# An antibody Fv against a clostridial TIGR04540 family protein

A surface that mixes charged and aromatic side chains poses a delicate problem. A binder must replace the water it strips from each charge with a suitable partner, while fitting closely against the rings. The target here, a TIGR04540 family protein from Clostridium, presents such a surface on its loops and adjoining helices.

Target sequence: MNNYILYPKSVVQLADEIKKLCDNYWQNNISADEVKKYIEIWARDTEFLFYNNEVKEESLNKSIKKIIGKKRINLIFTLLKK

Starting Fv: VH: DVQLQESGPSLVKPSQTLSLTCSVTGDSIEYSHNSWIRKFPGNRLEYMGYVYVFDGTYYNPSLKSRISITRDTSKNQYYLDLNSVTTEDTATYYCANDQVRYWGQGTLVTVSA VL: DIVLTQSPATLSVTPGNSVSLSCRASQSISDLFHWYQQKSHESPRLLIKYVSRLESGIPSRFRGRGRGTRFRLSINSVETEDFGMYFCQQNDNYPFTFGGGTKLEIK

In silico complex, binder last:
Amino acid sequence: MNNYILYPKSVVQLADEIKKLCDNYWQNNISADEVKKYIEIWARDTEFLFYNNEVKEESLNKSIKKIIGKKRINLIFTLLKK
Amino acid sequence: DVQLQESGPSLVKPSQTLSLTCSVTGDSIEYSHNSWIRKFPGNRLEYMGYVYVFDGTYYNPSLKSRISITRDTSKNQYYLDLNSVTTEDTATYYCANDQVRYWGQGTLVTVSA
Amino acid sequence: DIVLTQSPATLSVTPGNSVSLSCRASQSISDLFHWYQQKSHESPRLLIKYVSRLESGIPSRFRGRGRGTRFRLSINSVETEDFGMYFCQQNDNYPFTFGGGTKLEIK
């Protein structure tokens, strides 16, 4: 049902998975903890998501920011603060 | 200071397995991508693959059936095995640490009958 | 696979002059794109990470820029220690690939 690619092959593929993740959260299909879990997995397991593997907004890949948009960026970092 | 050092044979016969070790000092390999890169005669570089946290791996598809990259975090070492080598595998082999920031000195491996 | 095409293959320059090296990607990529230098008898050295971020210890005469498919490395006032091979590299998409290199040599 909520199938996400854990090992995306490209920055764009990861960005598309992140969009799906955020949209599922807004639809109440997954919890805040589930969102944090997937973001942490991708941050740990890929070089795509964060520059130098630094989990903070200023280190988020610029192409991913552009694809996922400001609302999803705000959601992710709001949830990571909790 | 992080240092990487390749070790292994400099001469391997065709059809055999090339095995190399990367020894790392100055930082732990546990949470970094532990990569192998080779440079062919003529200055062409190839990213061969890496081993990663929990022994996850990525291999270049051109090498997928022949390559294995493993590690031993207790020794702070990681390894390359390349099966069924041919003369086209003659190259200088480099190990490189997380995000290819630190490189070993390189070791020339010649594949010759 | 993403092909990185570097030009020119060889660039001859008199020390003190400035140069610019080109790297083109076969498709648009993110800024997961880096420059390496390799001098004779040495291992490659990371110069610039993420298109434009100078690695610690690299002189400010090196500058990277670019986006999409077009990337450049500039060296202002080339010094004798700058001669050698320069490679671009992308890790935007598997497999990760390098450019064919540009040899910077004394004129």

Residues are numbered sequentially along each chain. All structures and outcomes here come from prediction, and no affinity has been measured.

At the outset, the heavy chain meets target Arg44, Asp45 and Glu47. The light chain covers target Lys9 to Val11, Phe48 and Tyr51, and also reaches Glu47. Each variant is built from and compared with the reference, the best design up to that point.

## Heavy-chain Tyr52Asp

Heavy-chain Tyr52 lies against target Arg44 and Asp45 and hydrogen-bonds to the Arg44 backbone. Compared with the reference, the binder carrying Tyr52Asp shows a large loss of predicted affinity. No reliable pose emerges. Removing the ring and placing a carboxylate near Asp45 probably both hurt.

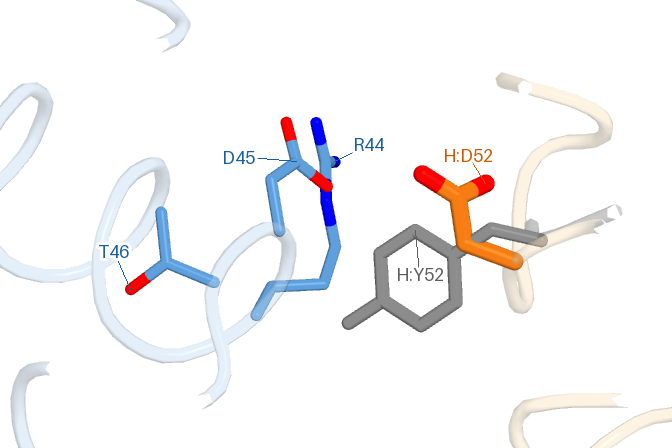
Heavy-chain Tyr52Asp beside target Arg44 and Asp45, with the old side chain gray, the new one orange and target residues blue. In every panel, a dashed line is a polar contact in that particular model; the text follows the consensus of the predictions, so the two can differ.

## Heavy-chain Gln99Asn

Heavy-chain Gln99 rests on target Glu47 and hydrogen-bonds to target Asn53. With Gln99Asn, the modelled complex seems about as tightly bound. The shorter amide keeps both interactions, suggesting some latitude in length. The reference retains glutamine.

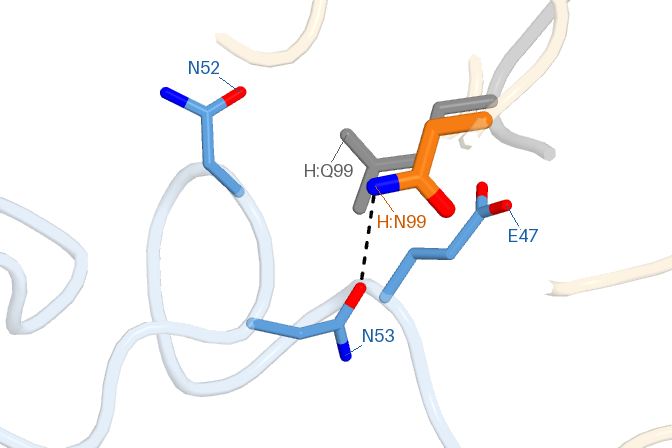
Heavy-chain Gln99Asn near target Glu47, Asn52 and Asn53.

## Heavy-chain Gly56Asp and light-chain Asp31Arg

Heavy-chain Gly56 has no steady partner, while light-chain Asp31 packs against and hydrogen-bonds to target Tyr51. Predicted binding deteriorates sharply, and the placement becomes uncertain. Arginine may disturb the Tyr51 contact or repel nearby target Lys62, but neither substitution is tested alone.

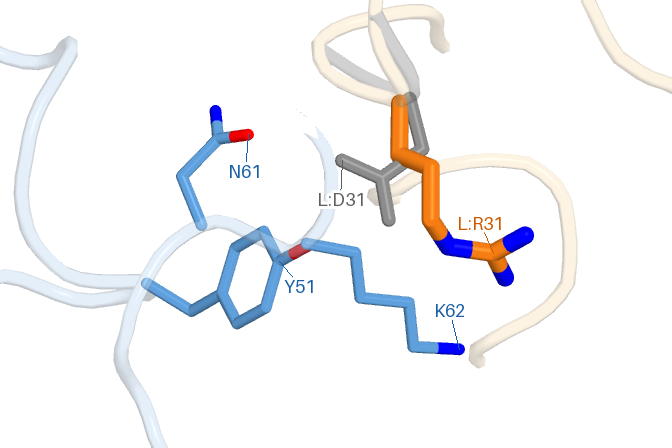
Light-chain Asp31Arg near target Tyr51, Asn61 and Lys62.

## Heavy-chain Tyr52Asp and light-chain Tyr94Trp

Heavy-chain Tyr52 covers target Arg44 and Asp45. Light-chain Tyr94 touches target Lys9 and Phe48 and forms a backbone-to-backbone hydrogen bond with Lys9. This variant is expected to be far less able to bind, and it finds no dependable pose. Since Tyr52Asp is damaging by itself, we learn only that tryptophan does not rescue it.

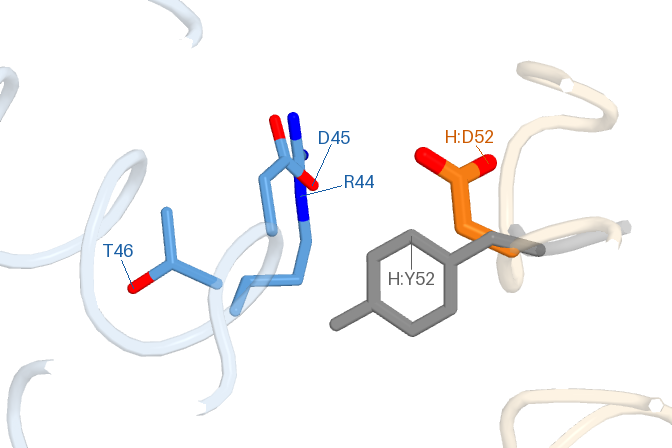
Heavy-chain Tyr52Asp beside target Arg44, Asp45 and Thr46.

## Heavy-chain His33Lys and Gly56Asp, light-chain Asn91Ser

Heavy-chain His33 and light-chain Asn91 both hydrogen-bond to target Glu47, and heavy-chain Gly56 has no lasting contact. The binder carrying all three substitutions shows a large gain in predicted affinity and becomes the reference.

Lys33 forms a salt bridge with Glu47 and hydrogen-bonds to the target Asp45 backbone. Asp56 settles on target Tyr7, while Ser91 only grazes target Phe48. Heavy-chain Tyr52 gains a hydrogen bond to Asp45, and light-chain Tyr94 gains one to Glu47. Heavy-chain Tyr58 reaches target Lys9 as heavy-chain Phe54 leaves target Arg44. Giving Glu47 a countercharge plausibly helps, though the credit belongs to the set.

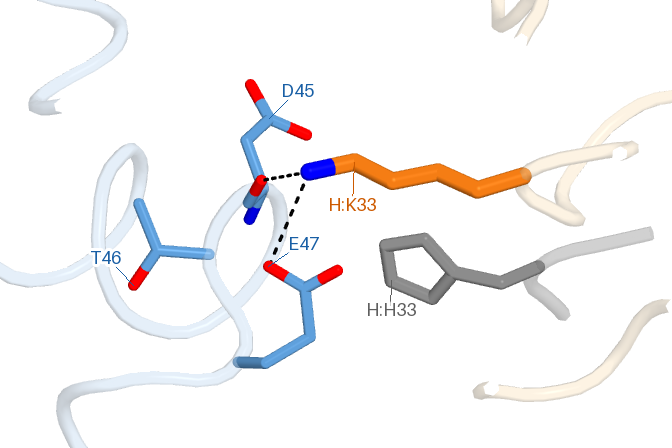
Heavy-chain His33Lys near target Asp45 and Glu47.

## Heavy-chain Lys33Asn

Heavy-chain Lys33 links the target Asp45 backbone and the Glu47 carboxylate. With Lys33Asn, the modelled complex seems far more loosely bound and has no well-defined arrangement. Asparagine is shorter and neutral, so this isolated change suggests that lysine's reach, charge or both matter here.

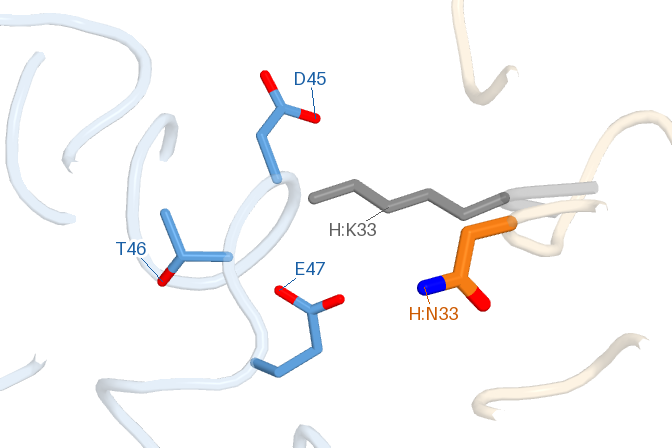
Heavy-chain Lys33Asn near target Asp45 and Glu47.

## Heavy-chain Tyr58Phe, light-chain Asp92Tyr and Tyr94Thr

Heavy-chain Tyr58 leans on target Lys9. Light-chain Asp92 and Tyr94 pair with the backbone of target Val11 and Lys9, respectively, and Tyr94 also meets Phe48 and Glu47. Predicted binding falls steeply, leaving no trustworthy pose. Losing the ring at 94 is a possible cause, inseparable from the added bulk at 92 and the missing hydroxyl at 58.

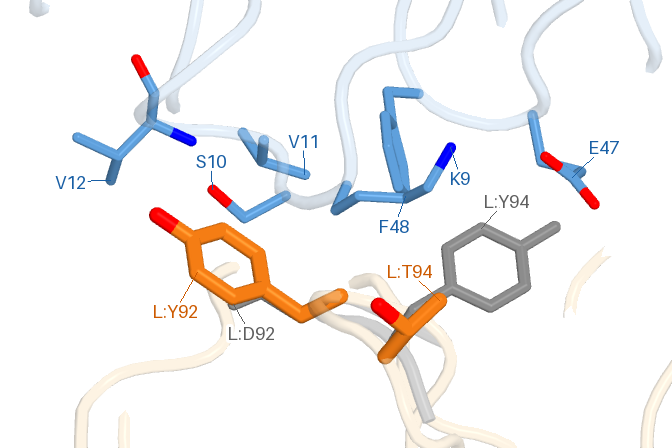
Light-chain Asp92Tyr and Tyr94Thr near target Lys9, Val11, Glu47 and Phe48.

## Light-chain Tyr94Asp

Light-chain Tyr94 packs between target Lys9 and Phe48 and hydrogen-bonds to Glu47. The Tyr94Asp variant is predicted to be much less able to bind, and its position is unresolved. Although aspartate might attract Lys9, it probably sacrifices aromatic packing and repels Glu47.

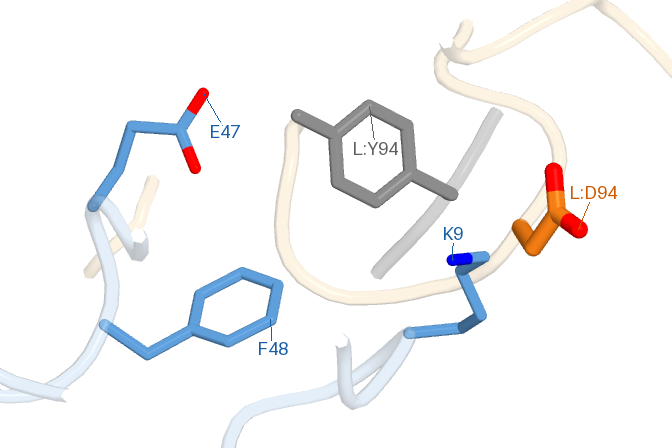
Light-chain Tyr94Asp among target Lys9, Glu47 and Phe48.

## Light-chain Ser91Arg

Light-chain Ser91 merely brushes target Phe48. The binder carrying Ser91Arg shows a gain in predicted affinity and becomes the reference.

Arg91 lies along target Glu47 and forms a salt bridge with it, and light-chain Phe96 now packs there too. In exchange, Glu47 gives up its salt bridge with heavy-chain Lys33, its contact with heavy-chain Gln99 and its hydrogen bond with light-chain Tyr94. The long arginine apparently supplies charge and packing that outweigh these losses.

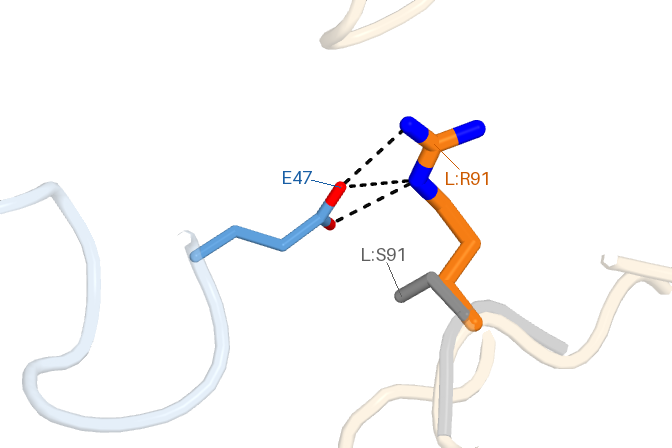
Light-chain Ser91Arg beside target Glu47.

## Heavy-chain Tyr52Trp, light-chain Leu32Lys and Asn93Gln

Heavy-chain Tyr52 touches and hydrogen-bonds to target Asp45. Light-chain Leu32 sits among target Val11, Phe48 and Tyr51, and light-chain Asn93 rests on target Ser10. With these substitutions, the modelled complex seems much looser and lacks a convincing pose. Burying lysine in a nonpolar patch is likely costly, although the other changes may contribute.

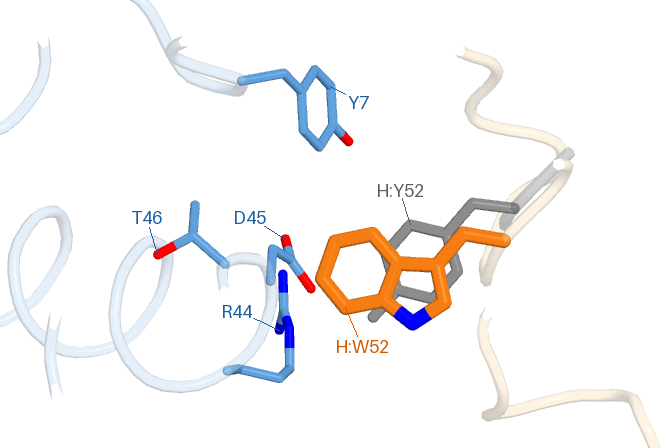
Heavy-chain Tyr52Trp near target Tyr7, Arg44 and Asp45.

## Light-chain Leu32Phe and Tyr50His

Light-chain Leu32 and Tyr50 both touch target Tyr51, and Tyr50 hydrogen-bonds to the target Asn52 backbone. Predicted binding worsens greatly, and no clear orientation remains. Phenylalanine may crowd the patch, or histidine may fall short of that backbone.

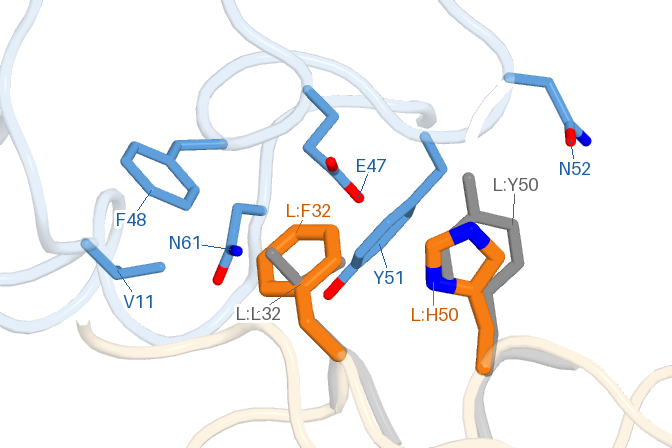
Light-chain Leu32Phe and Tyr50His near target Phe48, Tyr51 and Asn52.

## Heavy-chain Asp56Phe and light-chain Phe96Ile

Heavy-chain Asp56 contacts target Tyr7, and light-chain Phe96 lies against target Glu47. This variant is expected to be far less able to bind. Phe56 touches both Tyr7 and target Asp45, while Ile96 hardly reaches Glu47. Poorer packing around Glu47 may be responsible, but the contacts do not fully explain so large a loss.

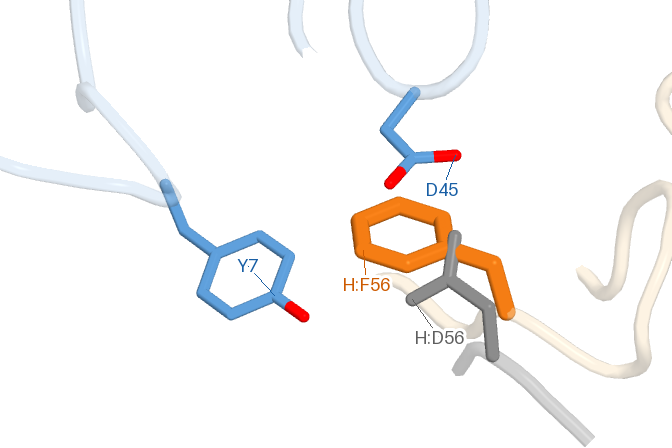
Heavy-chain Asp56Phe near target Tyr7 and Asp45.

## Light-chain Asp92Asn and Asn93Glu

Light-chain Asp92 packs on target Val11 and bonds to its backbone, while light-chain Asn93 touches target Ser10. The binder carrying both substitutions shows a large gain in predicted affinity and becomes the reference.

Asn92 keeps the backbone hydrogen bond without the packing, and Glu93 stays on Ser10. Heavy-chain Asp56 gains a salt bridge with target Lys9, heavy-chain Tyr52 reaches target Tyr7, and light-chain Ser30 trades Val11 for a hydrogen bond to target Asn61. Moving the negative charge one position along may let the whole interface settle better, since neither new side chain gains a partner.

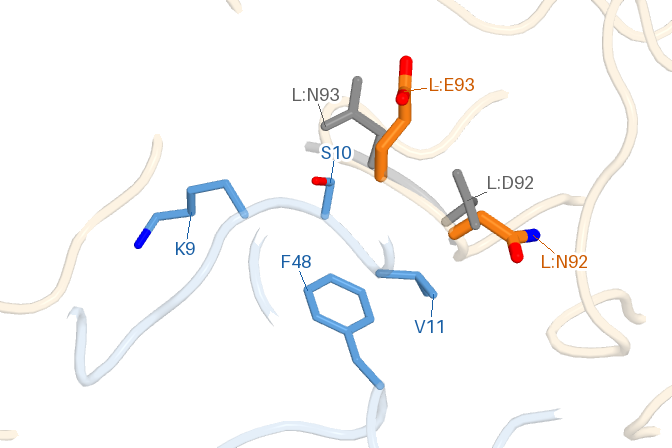
Light-chain Asp92Asn and Asn93Glu near target Lys9, Ser10 and Val11.

## Light-chain Ile29Phe and Arg91Asp

Light-chain Ile29 skims target Ser63, and light-chain Arg91 pairs with target Glu47. With these substitutions, the modelled complex seems far more weakly bound and cannot be placed with confidence. Charge reversal beside Glu47 is the likelier cause, though the bulkier Phe29 cannot be excluded.

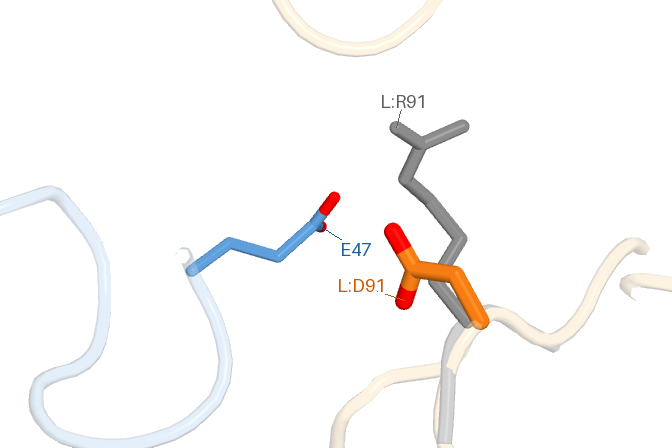
Light-chain Arg91Asp beside target Glu47.

## Heavy-chain Tyr50Gly and Tyr52Ser

Heavy-chain Tyr50 hydrogen-bonds to target Lys9, while heavy-chain Tyr52 covers target Tyr7 and Asp45 and hydrogen-bonds to the latter. Predicted binding deteriorates greatly.

Ser52 preserves that hydrogen bond, but Gly50 has no steady contact. Heavy-chain Phe54 moves against Asp45, and heavy-chain Asp56 loses its Lys9 salt bridge and sits unfavorably close to Asp45. Light-chain Ser30 also releases target Asn61. The rings probably provide packing that keeps neighboring charges suitably placed.

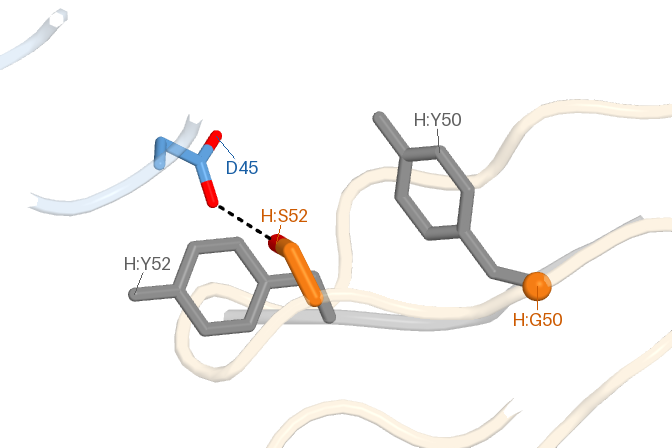
Heavy-chain Tyr50Gly and Tyr52Ser near target Asp45.

## What the target asks of a binder

The best design carries heavy-chain His33Lys and Gly56Asp with light-chain Asn91Arg, Asp92Asn and Asn93Glu. It has a confidently modelled interface and is predicted to bind far better than the starting Fv.

Final Fv: VH: DVQLQESGPSLVKPSQTLSLTCSVTGDSIEYSKNSWIRKFPGNRLEYMGYVYVFDDTYYNPSLKSRISITRDTSKNQYYLDLNSVTTEDTATYYCANDQVRYWGQGTLVTVSA VL: DIVLTQSPATLSVTPGNSVSLSCRASQSISDLFHWYQQKSHESPRLLIKYVSRLESGIPSRFRGRGRGTRFRLSINSVETEDFGMYFCQQRNEYPFTFGGGTKLEIK

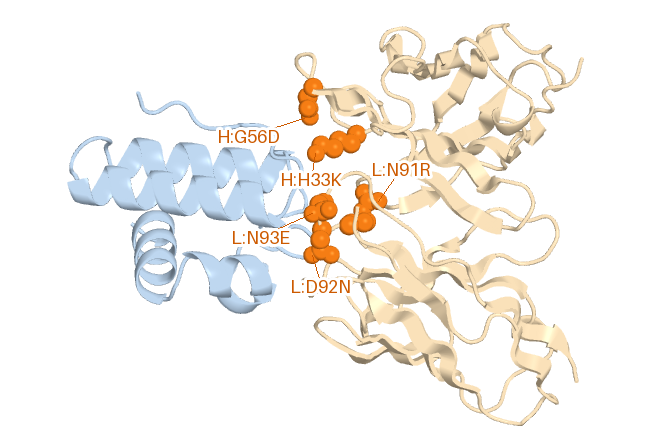
The final complex, with the target pale blue, the binder pale orange and side chains that differ from the start as orange spheres.

The predictions favor long, positive side chains around target Asp45 and Glu47. Heavy-chain Lys33 bonds to the Asp45 backbone, while light-chain Arg91 and heavy-chain Arg101 pair with Glu47. Acidic residues suit other places: heavy-chain Asp56 faces target Lys9, and light-chain Asp31 faces target Lys62.

The favored design also keeps tyrosines at heavy-chain 50, 52 and 58 around target Tyr7, Lys9 and Asp45. Light-chain Leu32, Tyr50, Tyr94 and Phe96 cover target Phe48 and Tyr51. Light-chain Asn92 and Tyr94 bond to the backbone of target Val11 and Lys9, with Glu93 between them.

The predictions most clearly discourage aspartate at heavy-chain 52 or light-chain 94, and a short neutral amide at heavy-chain 33. Combined substitutions argue more tentatively against an acid at light-chain 91, a charged or bulkier residue at light-chain 32, and removal of the interface rings.